The target is the bacterial large ribosomal subunit protein uL23: MYYVIKRPLITEKNSILAEKGVYVFEVDKDASKDEIKKAVEKYFRVKVANVNTANCRGRSKRTRFGVSKPVAWKKALVRLNKGEKISLFEGA

The starting antibody Fv, with heavy (HC) and light (LC) chains each numbered sequentially: VH: QVQLVQSGAEVKKPGASVKVSCKASGYVFELFPINWVRQATGQGLEWMGWINIAKGQTGYAQKFQGRVTMTRNTSISTAYMELSSLRSEDTAVYYCARTVNTGDSKFADYWGQGTTVTVSS VL: QSVLTQPPSVSAAPGQKVTISCSGSSSLIGKYYVSWYQQLPGTAPKLLIYDDNKRASGIPDRFSGSKSGTSATLGITGLQTGDEADYYCGTYDKSPNNATVFGGGTKLTVL

Nothing here is measured in a lab; both the structures and the effects on binding are computed predictions.

## Trial 1: HC Leu31

The predicted effect of tyrosine in place of HC Leu31 is detrimental. The leucine, in CDR-H1, nestles among target Ile5, Pro8, Phe25, Tyr43, Phe44 and Leu88, whereas the variant has no reliable pose. A larger, rigid ring with a polar tip probably suits this hydrophobic patch less well, and the leucine stays.

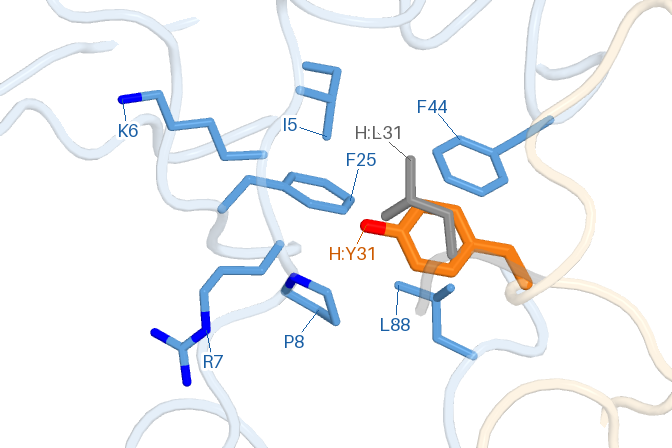
Tyrosine (orange) in place of HC Leu31 (gray), with target residues including Ile5, Phe25 and Phe44 in blue. Here and below, any dashes link polar atoms that lie close in one sampled model; the text goes by what most predictions agree on, which may be fewer bonds.

## Trial 2: HC Pro33 and Lys55

With tryptophan in place of HC Pro33 and glycine in place of HC Lys55, predicted binding is about equivalent to that of the starting design. Pro33 in CDR-H1 rests on target Ala92, and Lys55 in CDR-H2 lies against target Ile10 and Phe89. The variant's geometry is too uncertain to say whether both changes are harmless or one offsets the other. Neither is kept.

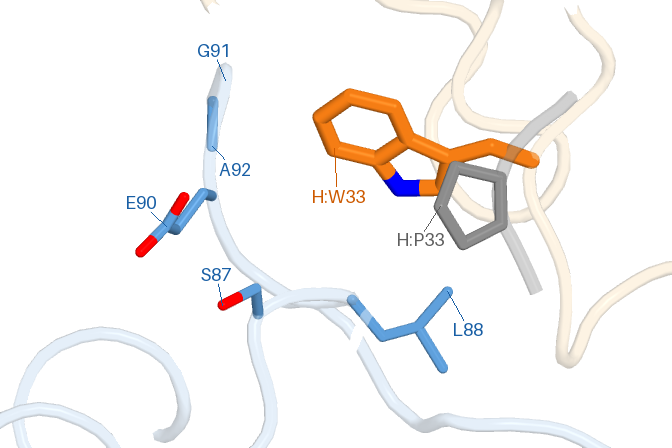
Tryptophan in place of HC Pro33, with target Ser87, Leu88, Gly91 and Ala92.

## Trial 3: HC Thr102

Modelled binding moves downward with tyrosine in place of HC Thr102. This CDR-H3 threonine only grazes target Phe44 and Lys85. There may be too little room for a ring, though without a dependable structure of the variant that is a guess. The threonine remains.

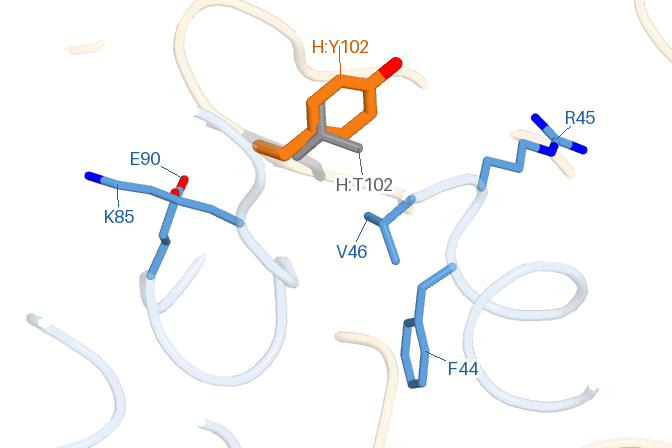
Tyrosine in place of HC Thr102, with target Phe44, Arg45 and Lys85.

## Trial 4: HC Gly26

With tyrosine in place of HC Gly26, the predicted strength of binding persists. The CDR-H1 glycine hardly reaches target Tyr3, while the tyrosine makes a backbone hydrogen bond to it and leans on target Met1. Elsewhere, HC Pro33 and Asn35 lose their hold on target Ala92, and HC Asn52 loses its bond to target Gly91. Gains and losses seem to cancel, and the substitution is dropped.

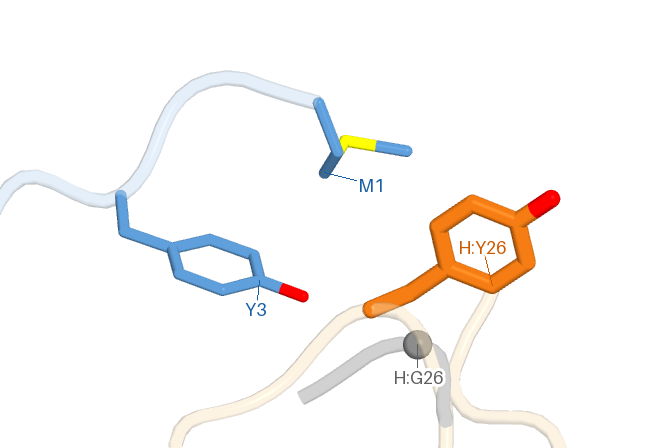
Tyrosine in place of HC Gly26, with target Met1 and Tyr3.

## Trial 5: HC Asn35 and LC Lys94

The bottom line on aspartate in place of HC Asn35 plus serine in place of LC Lys94 is poorer predicted binding. Asn35 hydrogen-bonds to the backbone of Ala92, the target's last residue, while Lys94 in CDR-L3 has no lasting target contact. An acid near the terminal carboxylate could be repelled, but the variant's pose is unsettled and neither change is tested alone. The starting design stands.

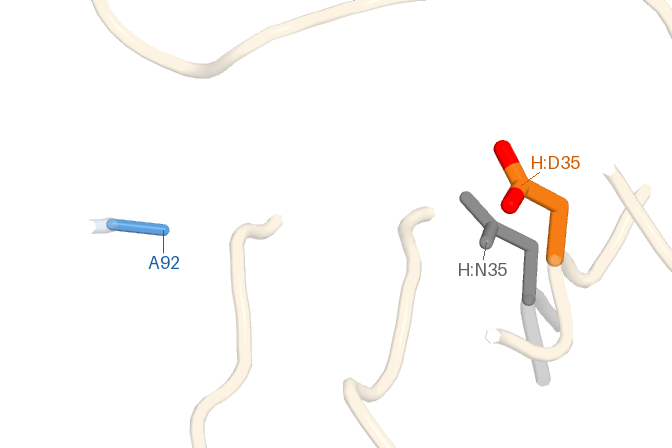
Aspartate in place of HC Asn35, with target Ala92.

## Trial 6: HC Tyr27 and Pro33

Proline in place of HC Tyr27, together with phenylalanine in place of HC Pro33, has a favorable effect on predicted binding. Position 27 trades a backbone hydrogen bond to target Tyr3 for packing against it. Where Pro33 meets only target Ala92, the phenyl ring spreads across Ser87, Leu88, Gly91 and Ala92.

HC Asn101 and Gly103 gain hydrogen bonds to this tail of the target, although some contacts go, including the bond from HC Asn35. Better coverage of the tail is a plausible explanation, but the trial does not separate the two substitutions. Both enter the best design so far.

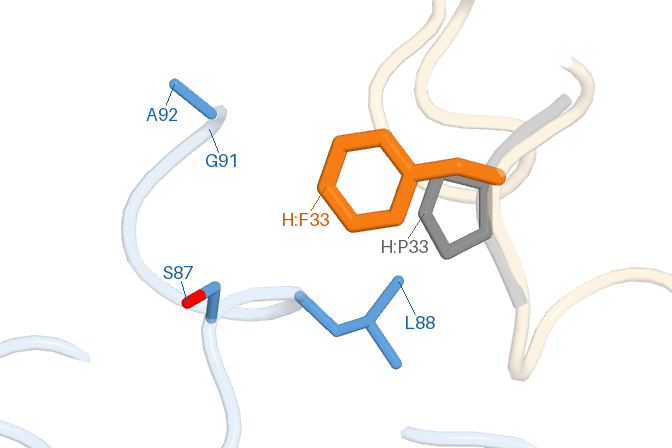
Phenylalanine in place of HC Pro33, with target Ser87, Leu88, Gly91 and Ala92.

## Trial 7: HC Phe32

Against the best design so far, tryptophan in place of HC Phe32 is predicted to bind far more weakly. The CDR-H1 phenylalanine sits against target Tyr43, and the variant cannot be placed with confidence. The indole is perhaps too bulky for this spot, so phenylalanine is retained.

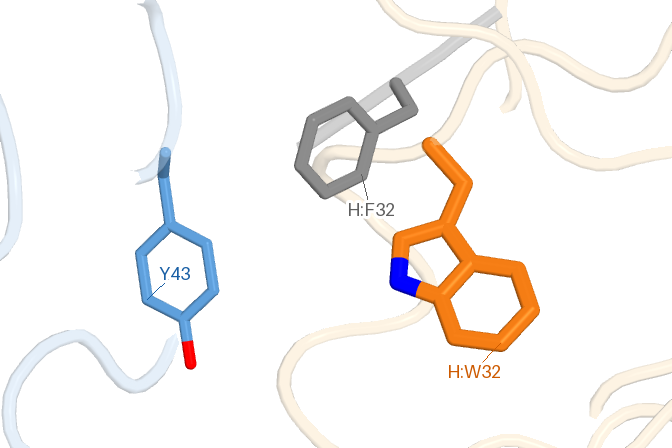
Tryptophan in place of HC Phe32, with target Tyr43.

## Trial 8: HC Ala54 and LC Tyr50

Computed binding moves sharply downward with isoleucine in place of HC Ala54 and asparagine in place of LC Tyr50. The CDR-H2 alanine touches target Leu88, and the framework tyrosine lies against target Arg45. No trustworthy pose emerges for the variant. Crowding by the branched isoleucine, loss of an aromatic partner for the arginine, or both could be responsible, and the pair is discarded.

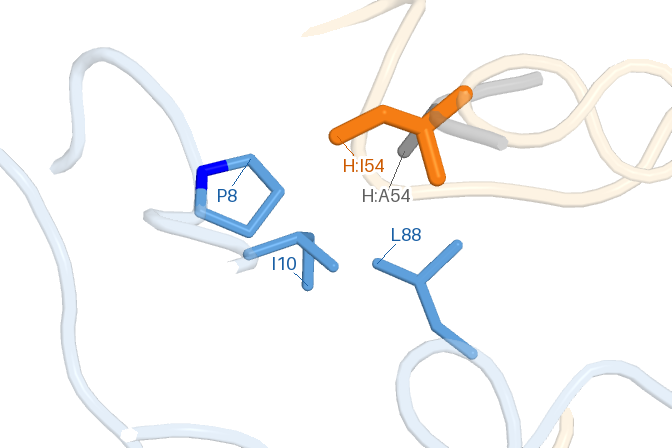
Isoleucine in place of HC Ala54, with target Pro8, Ile10 and Leu88.

## Trial 9: HC Phe32 and LC Tyr92

With tyrosine in place of HC Phe32 and phenylalanine in place of LC Tyr92, the expected strength of binding shrinks. Residue 32 still meets target Tyr43, while residue 92 in CDR-L3 gives up only a glancing contact with target Ala92. One hydroxyl is added and another removed, but the contacts do not explain the decline. Neither change is carried forward.

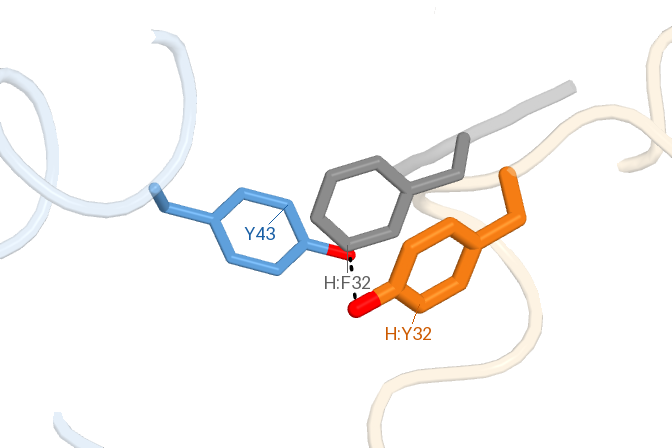
Tyrosine in place of HC Phe32, with target Tyr43.

## Trial 10: HC Val28

The verdict on proline in place of HC Val28 is greatly improved predicted binding. The valine contacts target Tyr43, whereas the proline settles against target Tyr3 and Lys6. HC Glu30 also gains packing with target Arg7, and HC Ala54 with target Pro8. Proline restricts the backbone, so it may hold CDR-H1 in a shape that fits the target's N-terminal stretch. This becomes the best design so far.

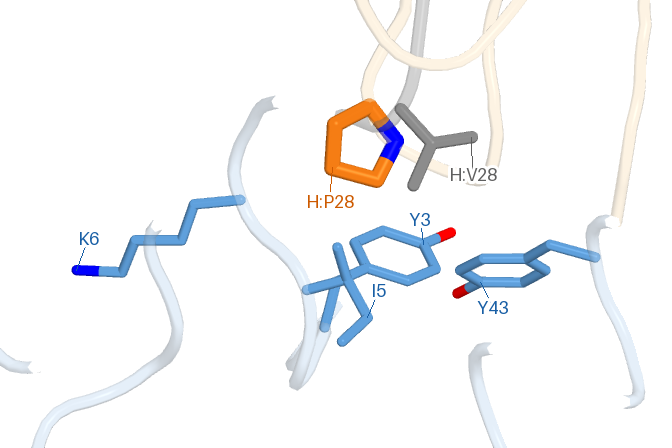
Proline in place of HC Val28, with target Tyr3, Lys6 and Tyr43.

## Trial 11: HC Pro27

Tyrosine in place of HC Pro27, a return to the starting residue, has a favorable predicted effect. The backbone hydrogen bond to target Tyr3 comes back to position 27 as HC Gly26 loses its own. HC Glu30 forms a salt bridge with target Arg7, HC Pro28 reaches target Tyr43, and HC Asn101 adds packing with target Ser87.

Proline lacks an amide hydrogen, so the benefit may lie more in the backbone than in the ring. The tyrosine is kept alongside Pro28 and Phe33.

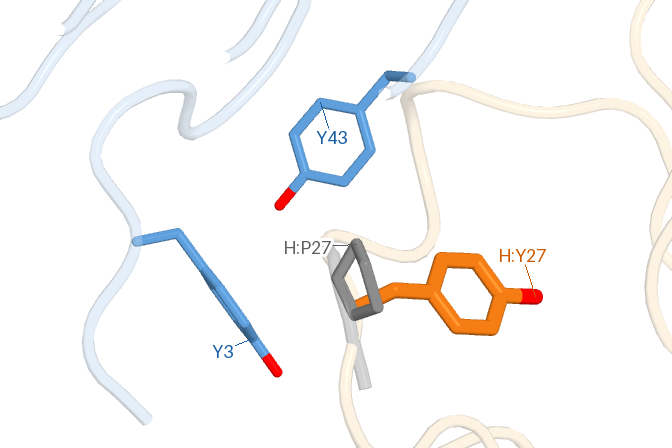
Tyrosine in place of HC Pro27, with target Tyr3 and Tyr43.

## Trial 12: HC Gly26

Valine in place of HC Gly26 is predicted to be roughly equivalent to the best design so far. A faint contact with target Tyr3 gives way to packing against target Met1. As with tyrosine here, reaching Met1 appears to buy little, and the glycine stays.

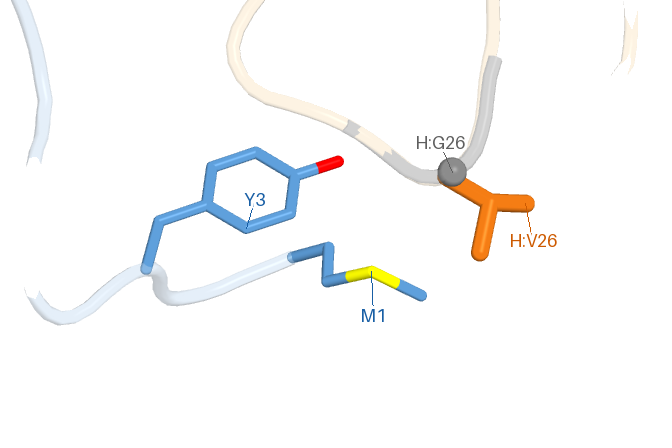
Valine in place of HC Gly26, with target Met1 and Tyr3.

## Trial 13: HC Asn52 and Phe107

Modelled binding moves downward with aspartate in place of HC Asn52 and glutamine in place of HC Phe107. Asn52 in CDR-H2 hydrogen-bonds to the backbone of target Leu88 and Gly91; aspartate, whose side chain has no donor, merely brushes Leu88. HC Phe33 and Trp50 also lose some packing on the tail. In CDR-H3, residue 107 exchanges packing against target Arg45 for a hydrogen bond to it. Either change could carry the cost, and neither is kept.

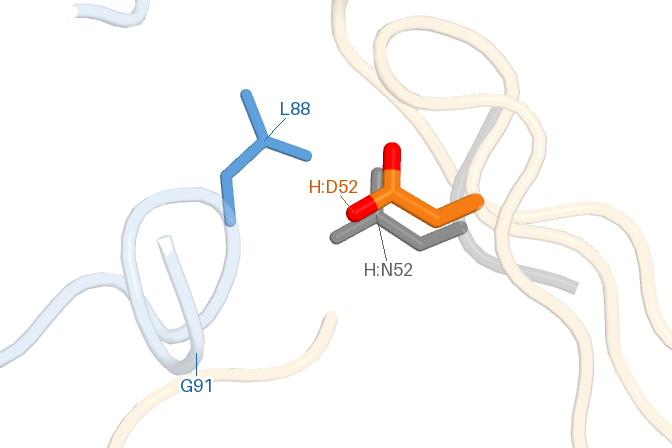
Aspartate in place of HC Asn52, with target Leu88 and Gly91.

## Trial 14: HC Tyr27 and Leu31

With leucine in place of HC Tyr27 and tyrosine in place of HC Leu31, predicted binding strength shrinks greatly. Leu27 touches target Tyr43 but lacks the backbone bond to target Tyr3. Tyr31 occupies the hydrophobic patch and hydrogen-bonds to the backbone of target Ile5, Lys6 and Arg7.

Yet HC Glu30 loses its salt bridge with target Arg7, and HC Pro28 leaves target Tyr43. The larger ring may fit only by displacing its neighbors, which would agree with the first trial, though Leu27 may share the blame. Both are rejected.

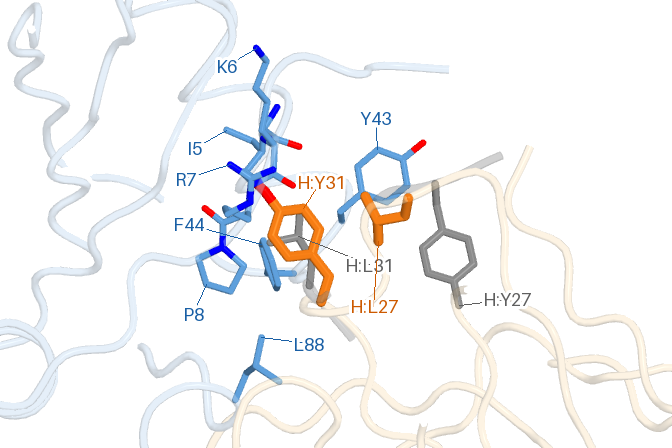
Tyrosine in place of HC Leu31 and leucine in place of HC Tyr27, with target Ile5, Lys6, Arg7 and Tyr43.

## Trial 15: HC Leu31

The upshot of methionine in place of HC Leu31 is that predicted binding is essentially unaffected. It keeps the leucine's contacts with target Ile5, Arg7, Phe25 and Phe44 but misses Tyr43, while HC Gln57 picks up target Gly91. A flexible, nonpolar side chain of similar size seems acceptable, but with no gain the leucine remains.

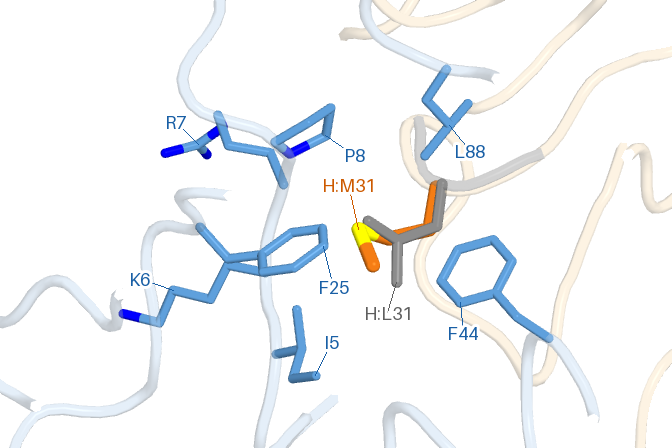
Methionine in place of HC Leu31, with target Ile5, Arg7, Phe25 and Phe44.

## Trial 16: HC Glu30

The computed effect of phenylalanine in place of HC Glu30 is detrimental. The ring still lies against target Arg7 but cannot form the salt bridge, and a new contact between HC Ala54 and target Leu88 does not compensate. Charge pairing probably matters here, and the glutamate stays.

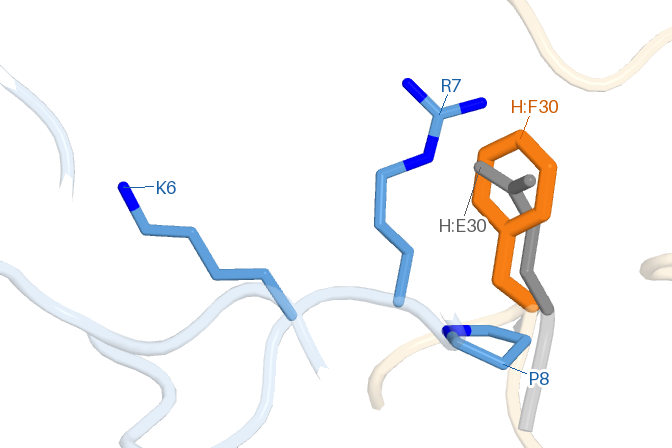
Phenylalanine in place of HC Glu30, with target Lys6, Arg7 and Pro8.

## The final design

The best design overall comes from trial 11 and has a confidently modelled interface. It carries proline in place of HC Val28 and phenylalanine in place of HC Pro33, and is predicted to bind far better than the start.

Its sequence: VH: QVQLVQSGAEVKKPGASVKVSCKASGYPFELFFINWVRQATGQGLEWMGWINIAKGQTGYAQKFQGRVTMTRNTSISTAYMELSSLRSEDTAVYYCARTVNTGDSKFADYWGQGTTVTVSS VL: QSVLTQPPSVSAAPGQKVTISCSGSSSLIGKYYVSWYQQLPGTAPKLLIYDDNKRASGIPDRFSGSKSGTSATLGITGLQTGDEADYYCGTYDKSPNNATVFGGGTKLTVL

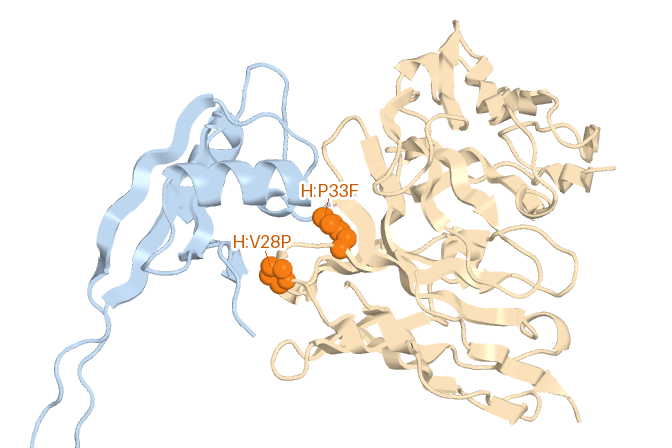
The final complex, with the target pale blue, the binder pale orange and the side chains that differ from the start as orange spheres.

## What this target wants

The predictions favor an interface built around CDR-H1. They prefer proline at HC 28, beside a residue 27 whose backbone can bond to target Tyr3, and glutamate at HC 30 to pair with target Arg7. Leucine or methionine at HC 31 suits the patch around target Ile5, Phe25 and Phe44, and phenylalanine at HC 32 suits target Tyr43.

On evidence from paired substitutions, they also favor phenylalanine at HC 33 and a hydrogen-bond donor at HC 52 for the target's tail, with a small residue at HC 54. In the final model, HC Asn101 and Gly103 bond to that tail too, while target Arg45 is held by the rings of HC Phe107 and LC Tyr50 and the charge of HC Asp109.

Enlarging HC 26 brings no predicted gain. The predictions argue against aromatic bulk in the form of phenylalanine at HC 30, tyrosine at HC 31 or 102 and tryptophan at HC 32, and more tentatively against acids at HC 35 and 52, near the target's C terminus.